The site on this KH domain-containing protein from the DPANN group poses a problem of mixed chemistry. Greasy helix surfaces lie beside glutamates, lysines and exposed strand backbone, and a binder that covers them must compensate the polar groups for the water they lose.

Here we compare variants of a nanobody. All structures are computed, and each change's effect is inferred from a prediction rather than measured.

Target sequence: MKYDINLIQQINIFEKVTRTNVKECFFFKEKLTFMVEQGMLEKSLGNNKSHLHKLEKMLQNSFKIIEFSDDLQQFIKNLIAPLRVVSIVEEDGIITIKGPDVKTKGLMIGSKAKNLRETEEIVQKYFSNLKEIKIV

Starting nanobody: EVQLVESGGGLVQPGGSLRLSCAASGFPRNLFSMSWVRQAPGKGLEWIGRIGIAGIPDYNPSLQSLVTISRDNSKNTLYLQMNSLRAEDTATYYCARRIFFLLGGEDYWGQGTTVTVSS

Folding the sequences together gives this model.
Amino acid sequence: MKYDINLIQQINIFEKVTRTNVKECFFFKEKLTFMVEQGMLEKSLGNNKSHLHKLEKMLQNSFKIIEFSDDLQQFIKNLIAPLRVVSIVEEDGIITIKGPDVKTKGLMIGSKAKNLRETEEIVQKYFSNLKEIKIV
Amino acid sequence: EVQLVESGGGLVQPGGSLRLSCAASGFPRNLFSMSWVRQAPGKGLEWIGRIGIAGIPDYNPSLQSLVTISRDNSKNTLYLQMNSLRAEDTATYYCARRIFFLLGGEDYWGQGTTVTVSS
């Protein structure tokens, strides 16, 4: 894989401002997404979101910060936040997410299931036994 | 061309300390996260830790009290300091360069340097 120098510079800005390491950096739902290690989200945001606000001034793209989790269901919650879920259950590699209403479920799925497929691809990187995510 | 060469391995007594070096060339080292990984004989790979682009180290929690990762950009060198070594720390130690996008891995590895902890 070849690195984009502009992306690397944005990662450097993130790490210098937040004093946390980027575990992964990728585009998710057309937003530049910084994934930090488990336990590092609050430090990355800073007191009263001070780091977040500084990053908003310094970075070229709209972005979001998410936290890695080694728990499959929690990782999915972190990735799709702030969308509300009623429940997340797993059976035989299939995750079923119960959404609270039609609008929220639509946002989880996206046009032609684009958001759902992106979510599956990212989760499968870290949880290789995941077969499918269903929204109900 | 990307090259990573580890050195500083050898025989050390239990309770001893050792500093491993990784000489890096062929890329702008301050633009990449770097990792240390080890493989004990007959075992799988165990991630030790990394140092990010901004120079902030992260460690495997099980090893955090035993290791320190640092770098010297003027010498293009990554270091792994290991203390209070035990027989279970006997392994081949690798440094690696990290890929940042979704694939979240190391794309270049050194040949490794062997550490043996024995009386």

Numbering is sequential along each chain, not by an antibody scheme. Substitutions are always in the binder, and target residues are labelled as such.

## Mutant 1: Arg50→Gln, Gly52→Leu

In CDR2, Arg50 forms a salt bridge with target Glu37, while Gly52 grazes target Glu15 and Asn21. Introduced together, these substitutions are a predicted setback for binding. No reliable pose emerges, but lost charge pairing and crowding are both plausible causes.

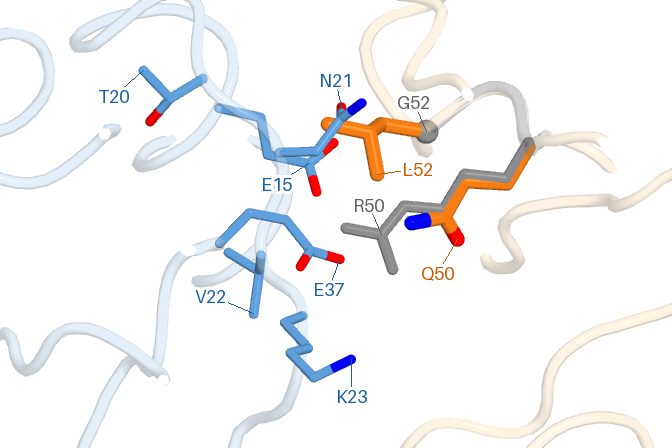
Arg50→Gln and Gly52→Leu overlaid on the earlier pose, with old side chains gray, new ones orange, and target residues, including Glu15, Asn21 and Glu37, blue. These views use one predicted model apiece and draw its polar contacts as dashes; the text counts only contacts that most of the models share.

## Mutant 2: Arg97→Phe, Phe101→Met

In CDR3, Arg97 brushes target Tyr3, and Phe101 rests against target Met1 and Leu7. This mutant is predicted to engage the target about as strongly as the start, which stays in place. Phe97 makes no lasting contact, while Met101 meets target Glu24, Phe26 and Lys125 in a shifted pose. Gains and losses may cancel.

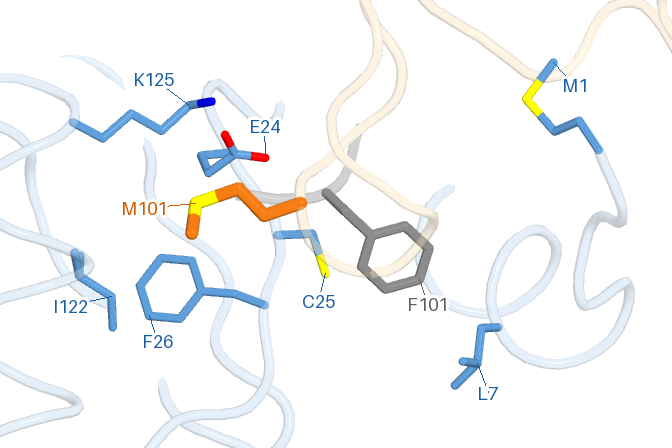
Phe101→Met with target Met1, Leu7, Phe26 and Lys125.

## Mutant 3: Arg98→Ala, Phe100→Leu

Arg98 pairs with target Glu24 and hydrogen-bonds to the backbone of target Lys23; Phe100 covers target Ile11. With both substitutions, binding would be expected to suffer. The pose is uncertain, though alanine cannot supply arginine's side-chain bonds and leucine offers less surface.

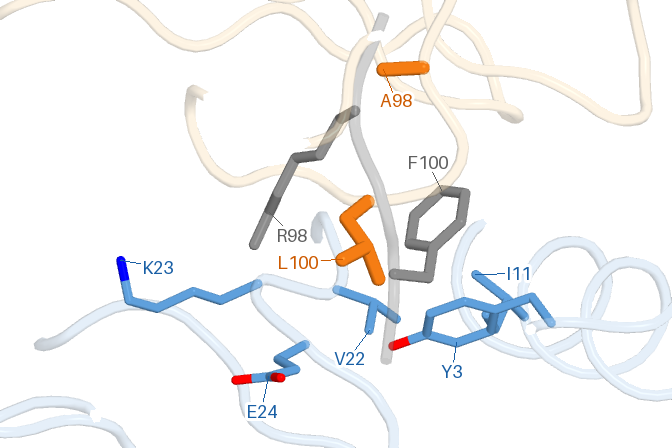
Arg98→Ala and Phe100→Leu with target Ile11, Lys23 and Glu24.

## Mutant 4: Arg98→Lys, Leu103→Gly

Arg98 holds target Lys23 and Glu24, and Leu103 leans on target Lys125. The pair is a predicted improvement and becomes the best design so far. Lys98 keeps both polar interactions and settles against target Lys23. Gly103 replaces Gly104 in hydrogen-bonding to target Glu24, and Leu102 reaches target Tyr126, suggesting a better-seated loop.

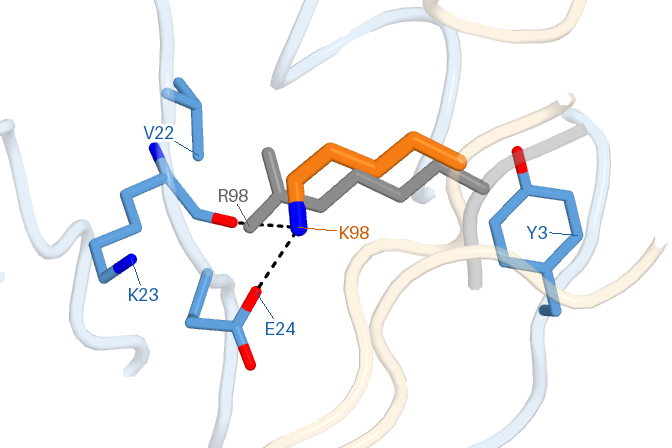
Arg98→Lys with target Lys23 and Glu24.

## Mutant 5: Ile53→Asp, Phe101→Tyr

Ile53 sits against the target helix at Ile8, Ile11 and Asn12, while Phe101 contacts target Met1 and Tyr3. This mutant is modelled to bind far less strongly than the best design so far. It has no dependable pose, but a charge facing two isoleucines is a likely liability.

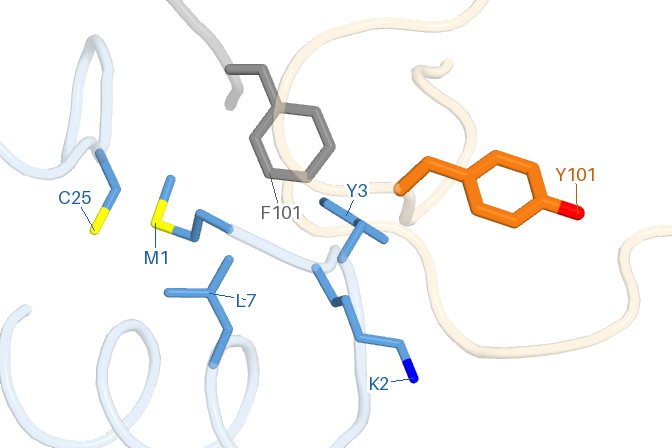
Phe101→Tyr overlaid on the earlier pose, near target Met1 and Tyr3.

## Mutant 6: Pro57→Thr, Glu106→Phe

Pro57 skims target Asn21, and Glu106 has no stable partner on the target. With these substitutions, binding would be expected to improve, so both carry forward. Neither new residue adds a contact. Ile56 gains packing against target Asn21 while some CDR3 contacts disappear, leaving the gain without a clear explanation.

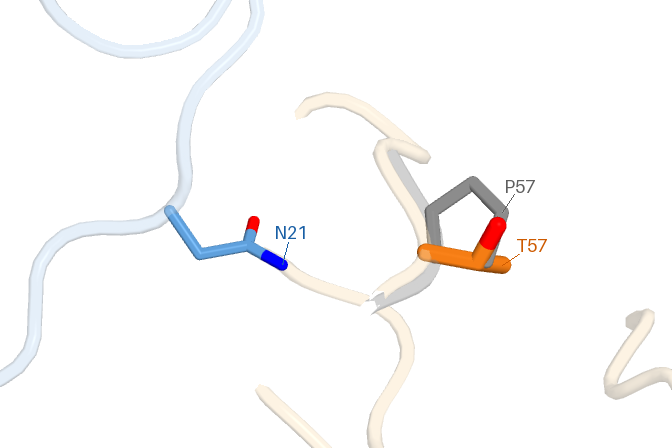
Pro57→Thr beside target Asn21.

## Mutant 7: Gly52→Lys, Phe101→Met

Gly52 lies near target Glu15 and Asn21; Phe101 touches target Met1 and bonds through its backbone to target Glu24. Together the substitutions are a large predicted setback, with no trustworthy pose. Met101 appeared in a neutral mutant earlier, so suspicion falls on lysine's bulk.

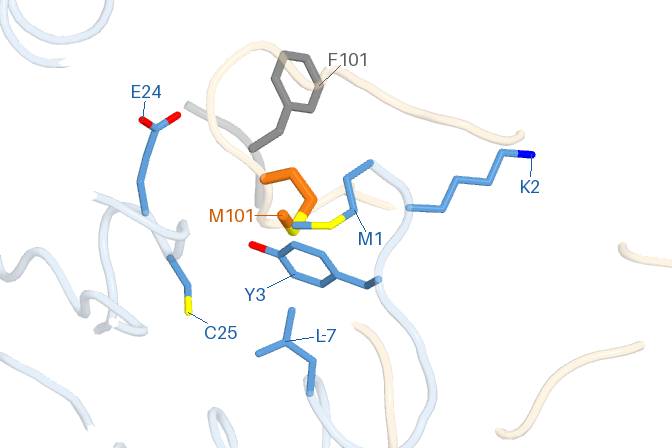
Phe101→Met with target Met1, Tyr3 and Glu24.

## Mutant 8: Ala54→Thr, Leu102→Ser

Ala54 meets target Glu15 and Lys16, and Leu102 nestles among target Phe26, Ile122 and Lys125. The mutant is predicted to engage much more weakly than the best design so far. Thr54 keeps its neighbours but loses a backbone hydrogen bond to target Glu15, and Ser102 disengages. Uncovering that hydrophobic patch is probably costly.

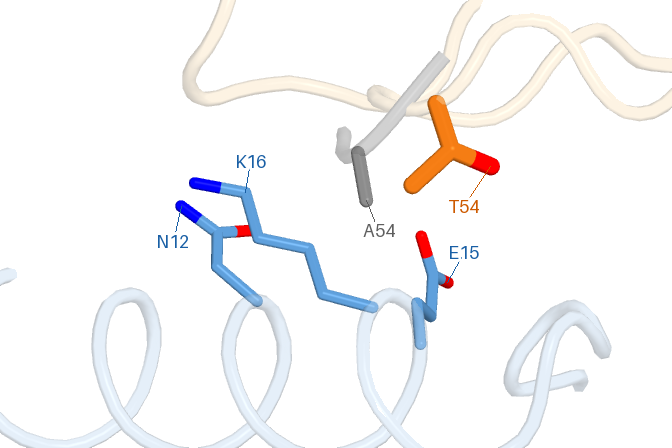
Ala54→Thr with target Asn12, Glu15 and Lys16.

## Mutant 9: Arg50→Leu, Gly52→Pro

Arg50 contacts target Asn21 and Glu37, with Gly52 close to target Glu15 and Asn21. If both were replaced this way, predicted binding would be badly compromised. Leu50 loses contact, Pro52 presses on target Asn21, and Asp58 loses its hydrogen bond to that residue. The local polar network seems to come apart.

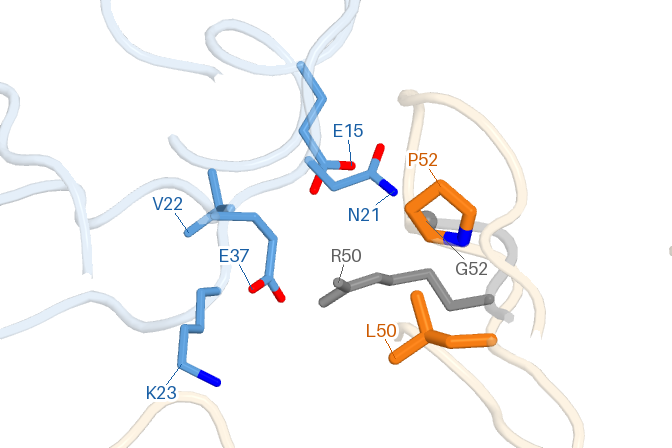
Arg50→Leu and Gly52→Pro with target Asn21 and Glu37.

## Mutant 10: Lys98→Leu, Gly103→Asp

Lys98 forms the salt bridge to target Glu24, and Gly103's backbone bonds to target Tyr126. These substitutions are a major setback for computed binding. No pose is convincing, but removing a positive charge and adding a negative one may be unfavorable near a glutamate.

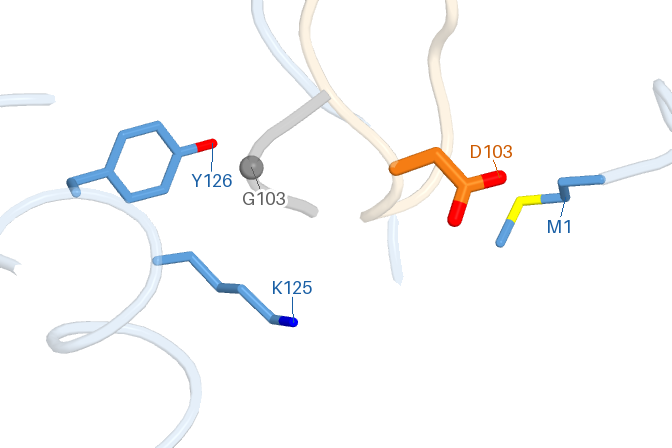
Gly103→Asp overlaid on the earlier pose, near target Lys125 and Tyr126.

## Mutant 11: Ile53→Val, Lys98→Arg

Ile53 spans target Ile8, Ile11 and Asn12, while Lys98 bonds to target Lys23 and Glu24. This mutant is predicted to bind far less strongly than the best design so far. Arg98 preserves those bonds, but Val53 loses both target isoleucines. One carbon's reach may matter, although arginine could share the blame.

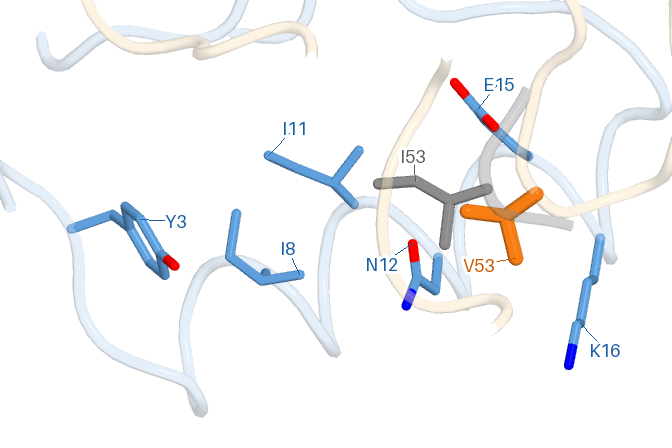
Ile53→Val with target Ile8, Ile11 and Asn12.

## Mutant 12: Ile99→Asn, Phe106→Tyr

Ile99 only grazes target Glu24, and Phe106 makes no consistent contact. With these substitutions, binding would be expected to improve, and both are kept. Asn99 lightly touches target Tyr3, Lys23 and Glu24, Tyr106 stays unengaged, and Phe101 regains target Tyr3. The benefit may come indirectly, through loop shape.

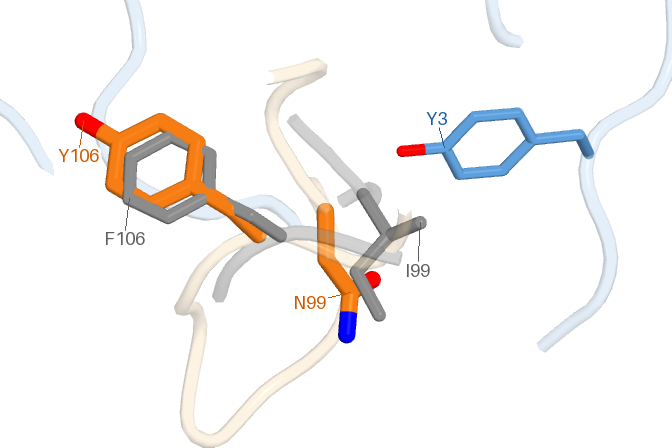
Ile99→Asn and Phe106→Tyr with target Tyr3.

## Mutant 13: Phe32→Ile, Ile53→Asn

Phe32 in CDR1 lies against target Tyr3, and Ile53 against target Ile8, Ile11 and Asn12. The pair is a severe predicted setback. Ile32 moves to target Ile8 and Asn12, while Asn53 holds target Asn12 but neither isoleucine. Lost hydrophobic packing again looks responsible.

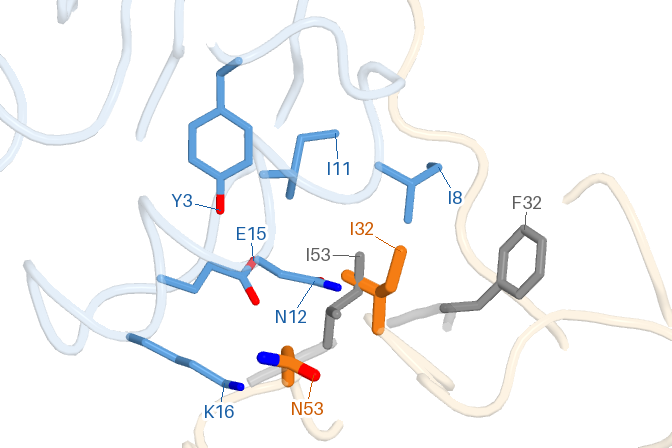
Phe32→Ile and Ile53→Asn with target Tyr3, Ile8, Ile11 and Asn12.

## Mutant 14: Ala54→Asp, Leu102→Gln

Ala54 adjoins target Glu15 and Lys16; Leu102 covers target Phe26, Ile122, Lys125 and Tyr126. Modelled engagement is far weaker than for the best design so far, and the pose is unresolved. Aspartate may repel target Glu15, and glutamine probably suits the greasy patch poorly.

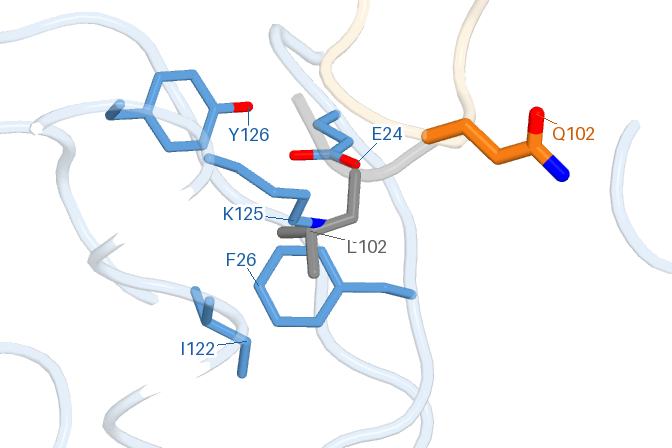
Leu102→Gln with target Phe26, Ile122, Lys125 and Tyr126.

## Mutant 15: Lys98→Arg, Gly104→Ser

Lys98 bonds to target Tyr3, Lys23 and Glu24, while Gly104 brushes target Glu24 and Tyr126. With both changes, binding would be expected to weaken. Arg98 keeps the salt bridge, but it and Phe100 lose backbone hydrogen bonds to target Tyr3, and Ser104 finds no steady partner. Either larger side chain might unsettle the loop.

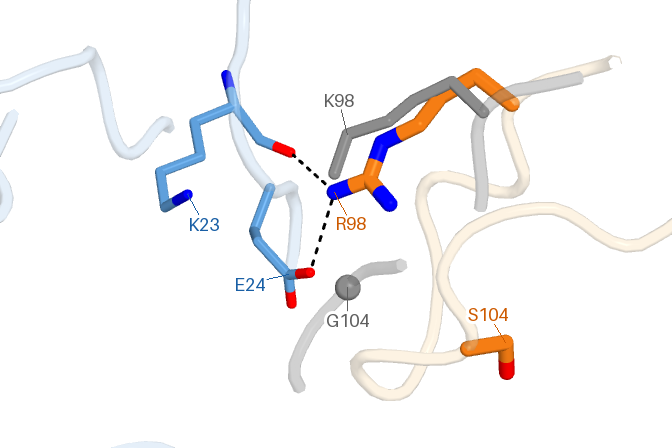
Lys98→Arg and Gly104→Ser with target Lys23 and Glu24.

## Mutant 16: Arg50→Tyr, Gly52→Leu

Arg50 still pairs with target Glu37, and Gly52 borders target Glu15 and Asn21. These substitutions are a large setback for predicted binding. No clear pose results, and the likely costs of lost charge and added bulk cannot be separated.

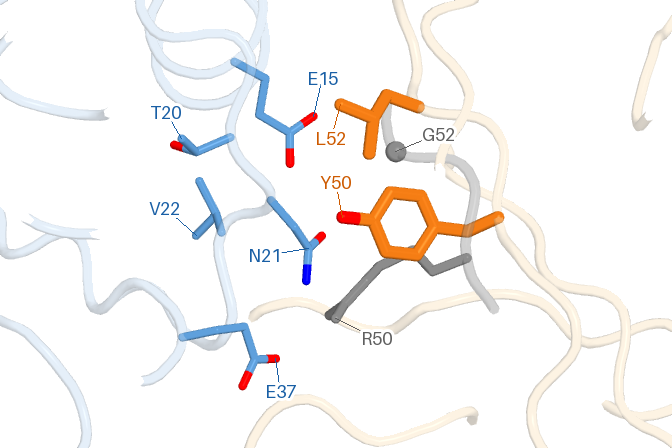
Arg50→Tyr and Gly52→Leu overlaid on the earlier pose, near target Glu15, Asn21 and Glu37.

## Mutant 17: Arg29→Ile, Leu102→Pro

Arg29 has no persistent target contact, whereas Leu102 occupies the patch around target Phe26. This mutant is predicted to engage more strongly than the best design so far, and replaces it. Ile29 remains unengaged, Pro102 retains target Phe26, Ile122 and Lys125, and a backbone hydrogen bond to target Tyr3 passes from Phe100 to Leu31. Proline may stiffen the loop while staying nonpolar, though either substitution could be responsible.

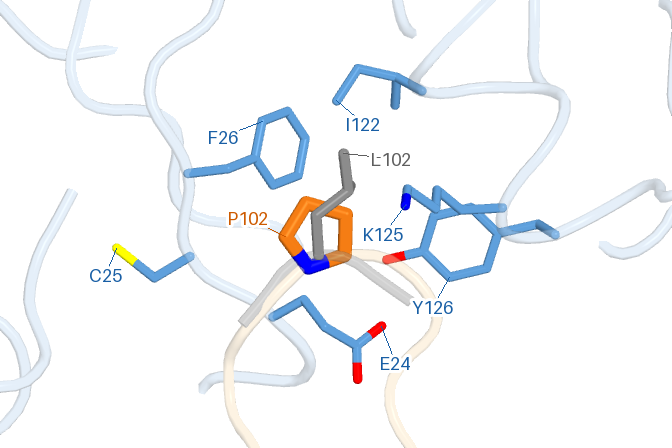
Leu102→Pro with target Phe26, Ile122 and Lys125.

## What this target wants

Mutant 17 is the overall best, with a confidently modelled interface and far better predicted binding than the start. It carries Arg29→Ile, Pro57→Thr, Arg98→Lys, Ile99→Asn, Leu102→Pro, Leu103→Gly and Glu106→Tyr.

Final sequence: EVQLVESGGGLVQPGGSLRLSCAASGFPINLFSMSWVRQAPGKGLEWIGRIGIAGITDYNPSLQSLVTISRDNSKNTLYLQMNSLRAEDTATYYCARKNFFPGGGYDYWGQGTTVTVSS

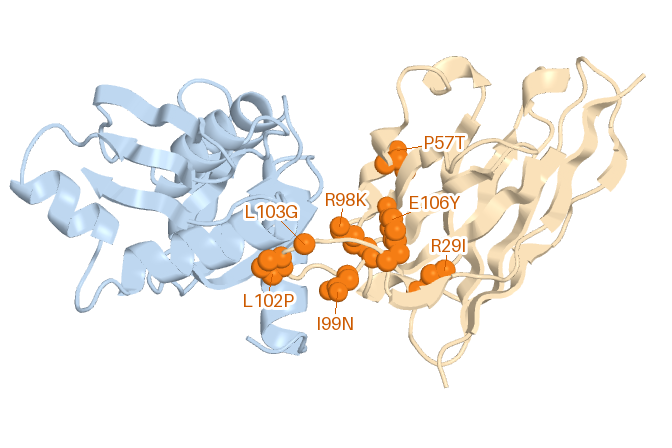
The final complex, with the target pale blue, the binder pale orange and side chains that differ from the start as orange spheres.

Because substitutions came in pairs, preferences at single positions remain inferences. The predictions favor nonpolar cover for the hydrophobic patches: isoleucine at binder position 53 against target Ile8 and Ile11, and leucine or proline at 102 against target Phe26 and Ile122. The best design also keeps the aromatic Phe32, Phe100 and Phe101 around target Tyr3.

For the acidic residues, the predictions favor positive partners: Arg50 for target Glu37, and lysine, apparently over arginine, at 98 for target Glu24. Small residues seem to suit binder positions 52, 54, 103 and 104. The changes to avoid, by these predictions, are removing either salt bridge, adding bulk at 52, shortening Ile53, or putting polar side chains at 53 or 102.